Target, a lipocalin-like domain-containing protein from Flavobacteriaceae: MNKKILFFLFGIVLLGCAKNNPEEQLEHLTGYWEIDRVEITEDSVINYKVNATVDYIEFDGEEGFRKKVKPQFDGSYKTSEDIEEISAQIENDSLRLHYKTPFDEWTETVISAEEDKFSVLNRDGKIYHYTKFTSLLDENEEEK

Starting nanobody (VHH), numbered sequentially along the chain: EVQLVESGGGLVQAGGSLRLSCVASGITISNDVLAWYRQPPGNERDWVATIYNGVPLYADSVKGRFTVSRDNAKNTLYLQMNSLEPEDTATYYCWDYNDRIWGQGTLVTVSS

All structures and binding effects described here were predicted by computation, and none was measured in the laboratory.

## Variant 1

T50V/G54N/Y97G ranked far lower than the starting design, which remained the reference. In that design, T50 in CDR2 rested against target L121, G54 grazed target N92, and Y97 in CDR3 lay against target E39 and I127. The variant could not be placed reliably on the target. Removing an aromatic ring from the interface was a plausible cost, but its effect could not be separated from the CDR2 changes.

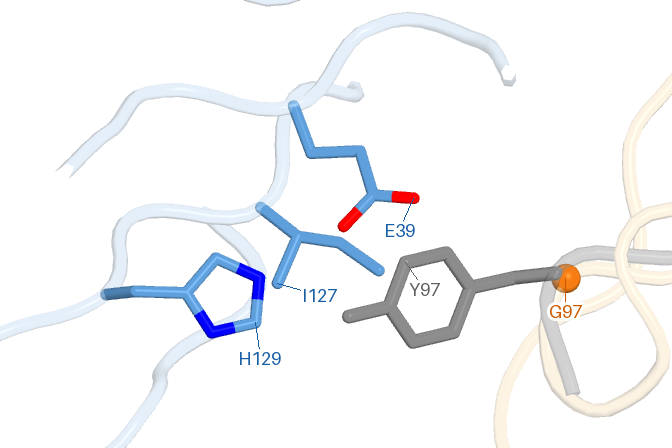
Y97G near target E39, I127 and H129, with the variant laid onto the earlier pose (old side chain gray, new orange, target residues blue). Dashes in these pictures mark polar contacts in a single prediction; a bond that most other predictions lack is treated as absent in the text.

## Variant 2

N31D/T50N/Y52F was predicted to be strongly deleterious and was dropped. N31 in CDR1 had made no steady contact, whereas Y52 in CDR2 had covered target T109 and I111. Again no dependable binding arrangement emerged. An amide at position 50 may have suited the nonpolar target L121 poorly, though none of the substitutions was isolated.

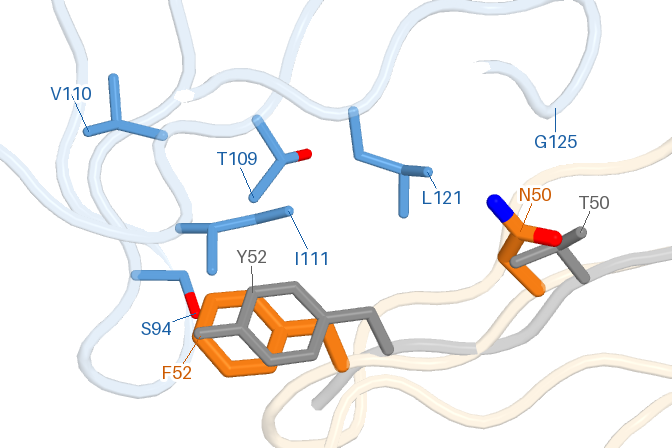
Y52F and T50N with target S94, T109, V110, I111, L121 and G125.

## Variant 3

G54S/L57V/R100Y ranked level with the reference and was not adopted. S54 packed against target N92, and binder N53 gained a hydrogen bond to the backbone of target D93. The shorter V57 in CDR2 kept target L121 but no longer reached R123. In CDR3, Y100 replaced a salt bridge to target E39 with a hydrogen bond. Gains and losses may have cancelled.

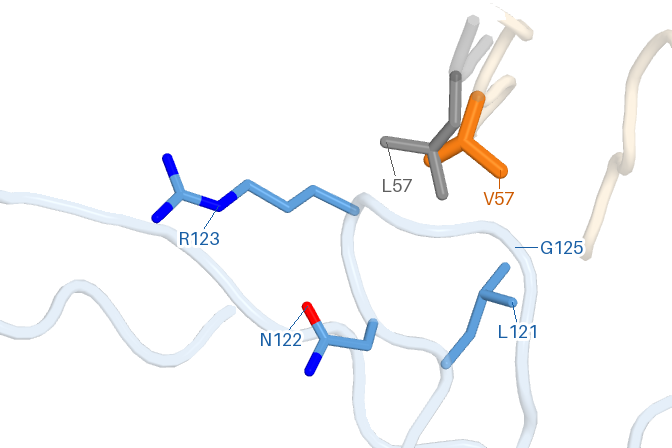
L57V with target L121, N122, R123 and G125.

## Variant 4

G54A was predicted to bind more tightly and became the reference. Where glycine had only brushed the target's N92 loop, alanine packed against N92 and hydrogen-bonded to it through its own backbone. Neighboring N53 also bonded to the backbone of target D93. The methyl group probably supplied a little contact surface while limiting the flexibility of CDR2.

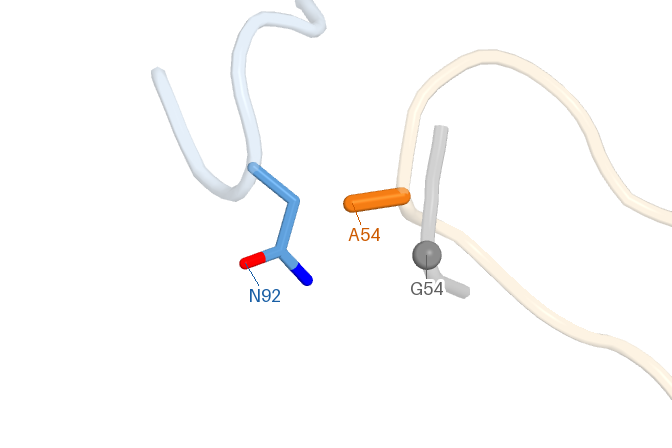
G54A beside target N92.

## Variant 5

Y52F/L57V/Y97W ranked higher and was carried forward. The larger ring of W97 retained target E39 and I127 and extended to I40 and T41, while framework W102 gained a hydrogen bond to target E42. F52 stayed on target I111 but lost tyrosine's hydrogen bond to that residue's backbone, and V57 kept only target L121.

Binder V33 also left target I127, W95 left target T41, and A54 lost its hydrogen bond. Broader coverage of the target strand by tryptophan may have outweighed these losses, although it was not tested alone.

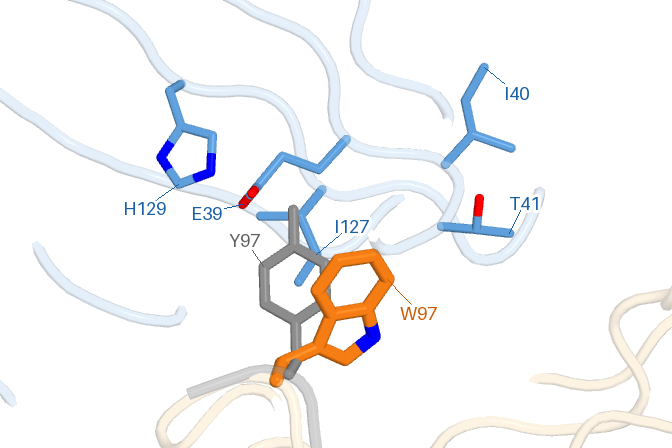
Y97W with target E39, I40, T41, I127 and H129.

## Variant 6

T50H alone ranked far lower and was discarded. Threonine had fitted against target L121, whereas the histidine variant had no reliable position on the target. The bulky, polar ring probably could not be accommodated in the space that threonine occupied.

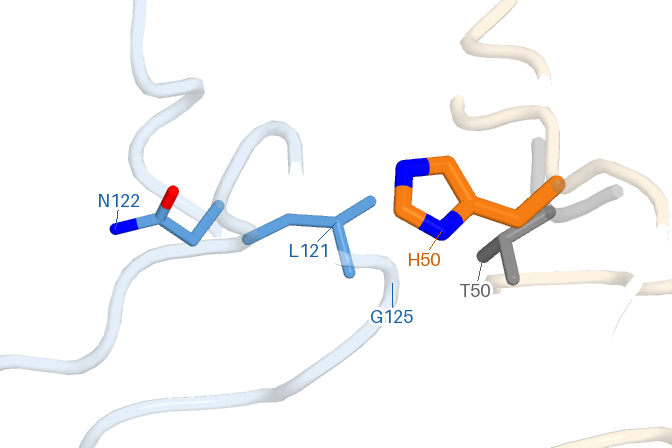
T50H with target L121, N122 and G125.

## Variant 7

S30E/R100K was predicted to be neutral, leaving the reference unchanged. Position 30 in CDR1 made no lasting contact as either serine or glutamate. K100 preserved the salt bridge to target E39, suggesting that either positively charged side chain could serve there.

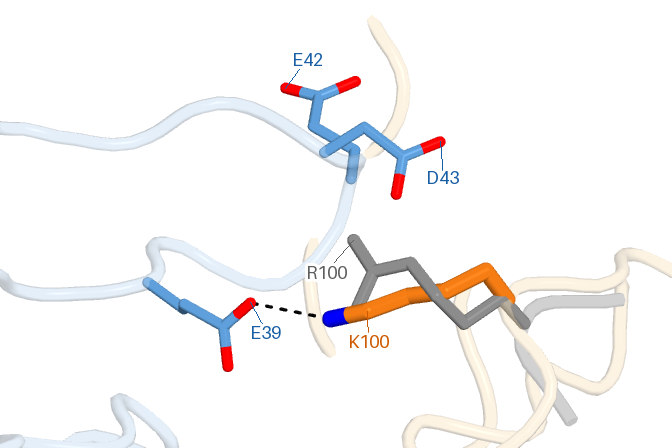
R100K with target E39, E42 and D43.

## Variant 8

F52Y/V57A was predicted to bind much more weakly and was not kept. Y52 regained target T109 and the hydrogen bond to the I111 backbone. A57, however, lost valine's packing on target L121 and only skimmed N122 and R123. Because earlier references had carried Y52, uncovering the hydrophobic target L121 seemed the likelier cause.

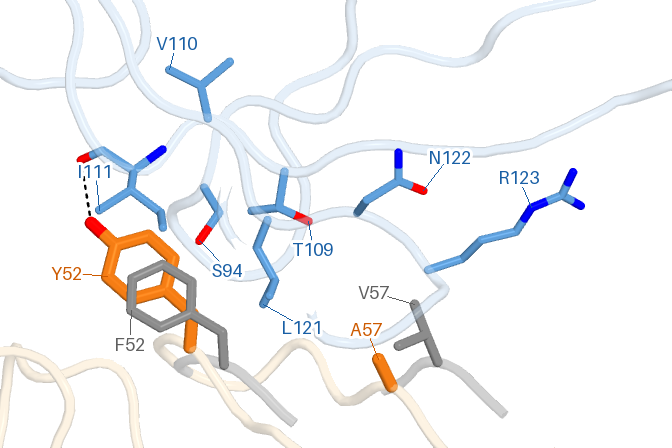
F52Y and V57A with target S94, T109, V110, I111, L121, N122 and R123.

## Variant 9

V57I/W95R ranked lower, so the reference stood. Isoleucine contacted target L121 just as valine had. In CDR3, W95 had packed against target E42, but R95 hardly reached it and formed no salt bridge despite the opposite charges. Loss of the broad aromatic surface was the more evident explanation.

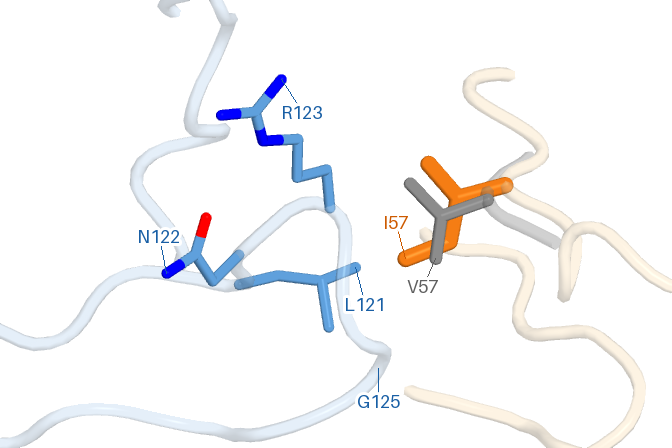
V57I with target L121, N122, R123 and G125.

## Variant 10

V33I/A54G/W97Y was predicted to be deleterious and was set aside. I33 in CDR1 added target I127 to its contact with I111. Y97 hydrogen-bonded to the backbone of target I40 but gave up packing on I40 and T41, and G54 drew away from target N92. The hydrogen bonds from N53 to target D93 and from W102 to target E42 disappeared. The outcome agreed with the earlier preference for A54 and did not separate the three substitutions.

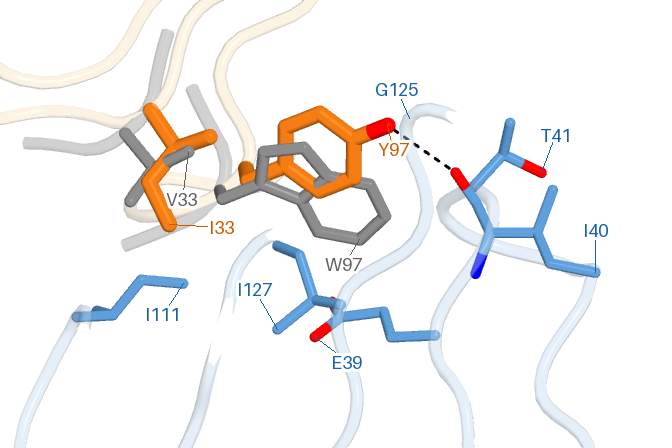
W97Y and V33I with target E39, I40, T41, I111, G125 and I127.

## Variant 11

N31T/V55Y/W95K ranked below the reference, which was retained. In CDR2, V55 had touched target R96 and T109, whereas Y55 spread over E91, N92, S94 and R96 and hydrogen-bonded to E91 and N92. Position 31 remained out of contact. K95 only grazed target T41 and E42, and N53 lost its bond to target D93. As in variant 9, a basic residue in place of W95 accompanied a decline, here despite the richer contacts at position 55.

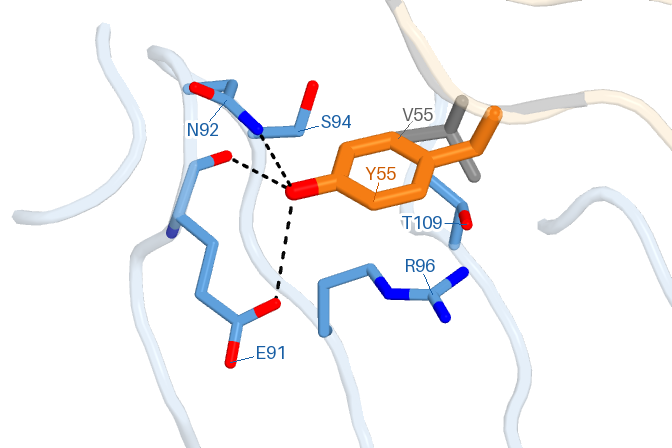
V55Y with target E91, N92, S94, R96 and T109.

## Variant 12

P56T/D99N was predicted to be beneficial and became the reference. Neither position 56 in CDR2 nor position 99 in CDR3 steadily touched the target before or after. Nearby, N53 gained packing on target D93, and A54 formed a backbone-to-backbone hydrogen bond with target N92. The effect was presumably indirect: replacing proline may have let CDR2 settle, and removing a negative charge may have eased repulsion from the acidic target.

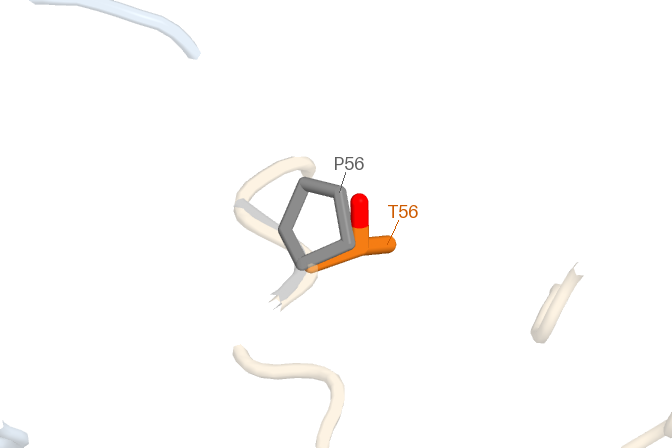
P56T, with no target residue close enough to be drawn.

## Variant 13

F52S/V55A ranked far lower and was rejected. F52 had covered target T109 and I111, and V55 had covered R96 and T109. S52 instead hydrogen-bonded to the backbone of target I111, and A55 moved onto that residue as the nanobody shifted. Framework Y37 lost its bond to the backbone of target I40, and N53 left target D93. Shrinking both nonpolar side chains probably removed the support that had held CDR2 in place.

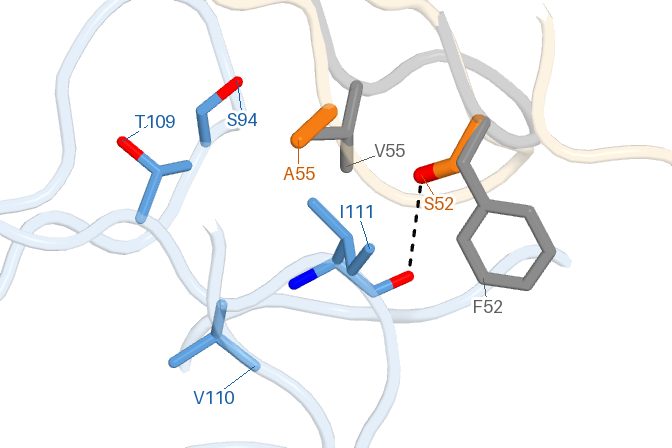
V55A and F52S with target S94, T109, V110 and I111, the old binder laid onto the new pose.

## Variant 14

Much weaker binding was predicted for N31T/T50L/A54I, and it was not adopted. T31 made no steady contact, L50 still met target L121, and I54 still met target N92. However, the backbone hydrogen bond at position 54 was lost, as were the contacts of N53 with target D93 and of V55 with target T109. The larger side chains may have pushed CDR2 out of its close fit.

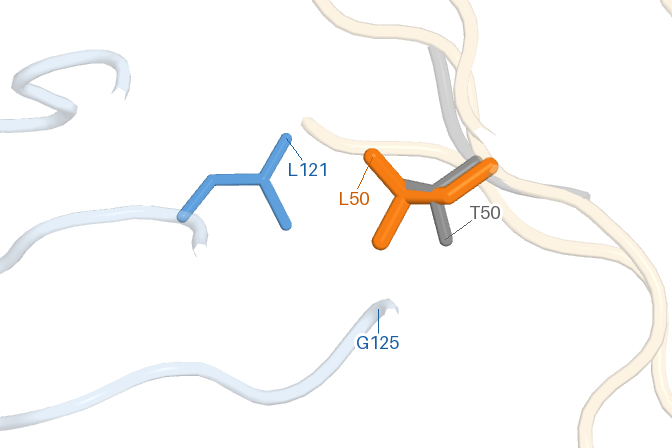
T50L with target L121 and G125.

## Variant 15

N53D/A54R/R100L ranked far below the reference and was discarded. The nanobody moved, with D53 leaving target D93 and S94 for N20. R54 formed a salt bridge with target D93 but abandoned N92, and L100 could not maintain the salt bridge to target E39. Binder V33 and Y37 also lost contacts with target I111 and I40, respectively. Repulsion between D53 and target D93 may have contributed, and the new salt bridge evidently did not make up for the losses.

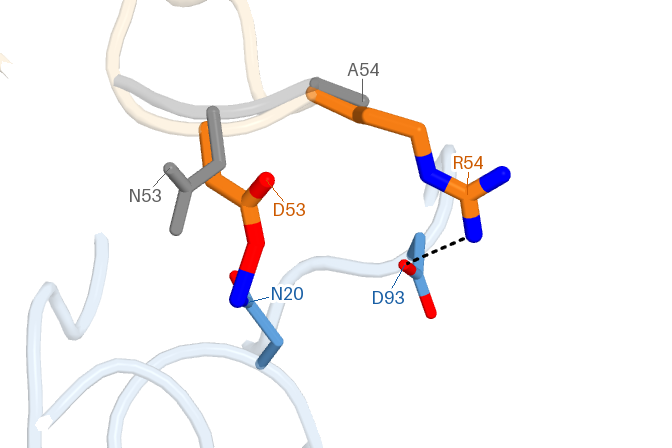
N53D and A54R with target N20 and D93, the old binder laid onto the new pose.

## Variant 16

T50E/Y58S/R100F was predicted to be strongly deleterious, and the reference was kept. No trustworthy arrangement on the target was obtained. The substitutions introduced a charge at the position facing target L121, removed a CDR2 ring that had lightly touched target R123, and eliminated the positive partner of target E39. Given the effect of T50H, position 50 was a likely contributor.

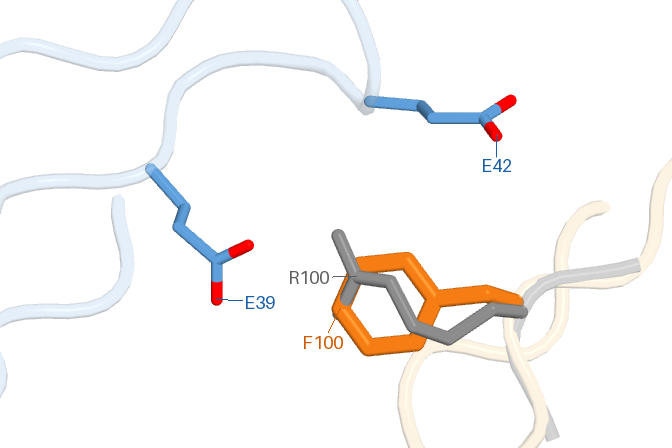
R100F near target E39 and E42, with the variant laid onto the earlier pose.

## Variant 17

T50P/F52Y ranked far lower and was not carried forward. P50 contacted target L121 and G125, while Y52 kept target T109 and I111 and added a hydrogen bond to N20. A54 lost its backbone bond to target N92, and W97 lost target T41. These modest changes did not fully explain so large a drop. Proline, which lacks a backbone NH, may have disturbed the strand leading into the CDR2 loop.

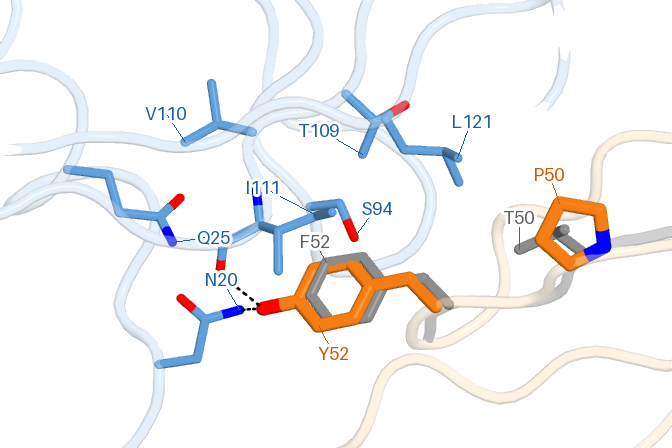
F52Y and T50P with target N20, Q25, S94, T109, V110, I111 and L121.

## Variant 18

N53G was predicted to bind more weakly and was dropped. Asparagine had packed against target D93 and hydrogen-bonded to its backbone and to S94, whereas glycine made no steady contact. The adjacent bond between A54 and target N92 vanished too, suggesting that the N53 side chain helped hold the tip of CDR2 against this loop.

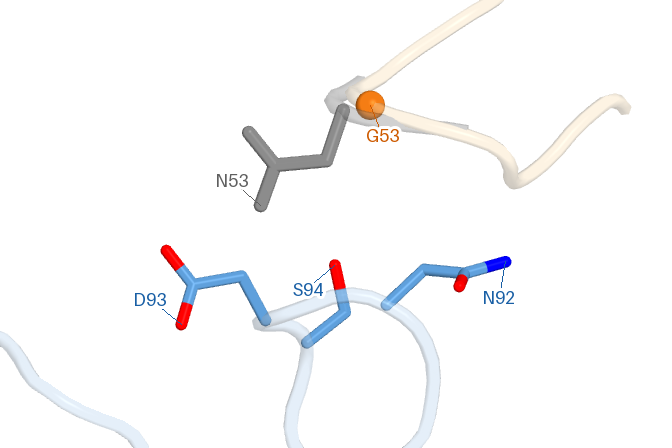
N53G with target N92, D93 and S94.

## Final design and target preferences

The best design was variant 12, which carried Y52F/G54A/P56T/L57V/Y97W/D99N relative to the start. It ranked far higher than the starting nanobody, and its interface was predicted with confidence.

Final sequence: EVQLVESGGGLVQAGGSLRLSCVASGITISNDVLAWYRQPPGNERDWVATIFNAVTVYADSVKGRFTVSRDNAKNTLYLQMNSLEPEDTATYYCWDWNNRIWGQGTLVTVSS

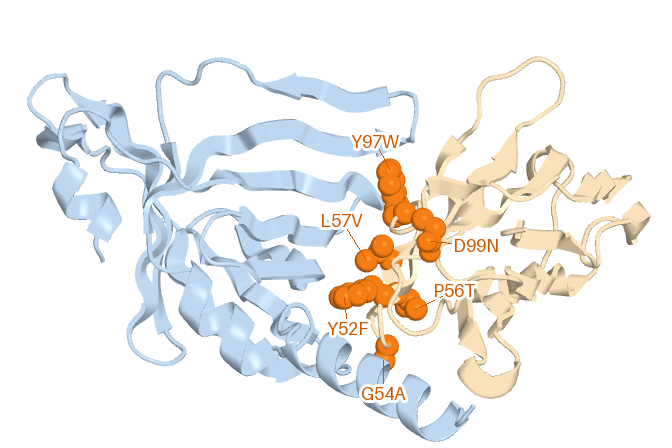
The final complex, with the target pale blue, the binder pale orange and the side chains that differ from the start as orange spheres.

The predictions favored a CDR2 that fitted closely over the target's strands and its N92/D93 loop. This called for threonine at binder position 50 and a branched aliphatic residue at 57, both against target L121, with an aromatic ring at 52 and valine at 55 over target T109, I111 and R96. At the tip, N53 supplied hydrogen bonds, and the small A54 was preferred to glycine.

On the target's E39 to E42 segment, the best design used tryptophans at 95 and 97 and arginine at 100, where lysine appeared equivalent. Framework Y37 and W102 added hydrogen bonds there, while V33 covered target I111 and W47 covered target D124 and G125. T56 and N99 were favored as a pair without steady contact.

The predictions argued most consistently against replacing T50: every variant that did so ranked far lower, although only histidine was tested alone. They also disfavored removing the N53 side chain and, within combined substitutions, small residues at 52, 55 or 57, large ones at 54, and basic ones at 95. New hydrogen bonds or salt bridges did not rescue variants that lost established packing.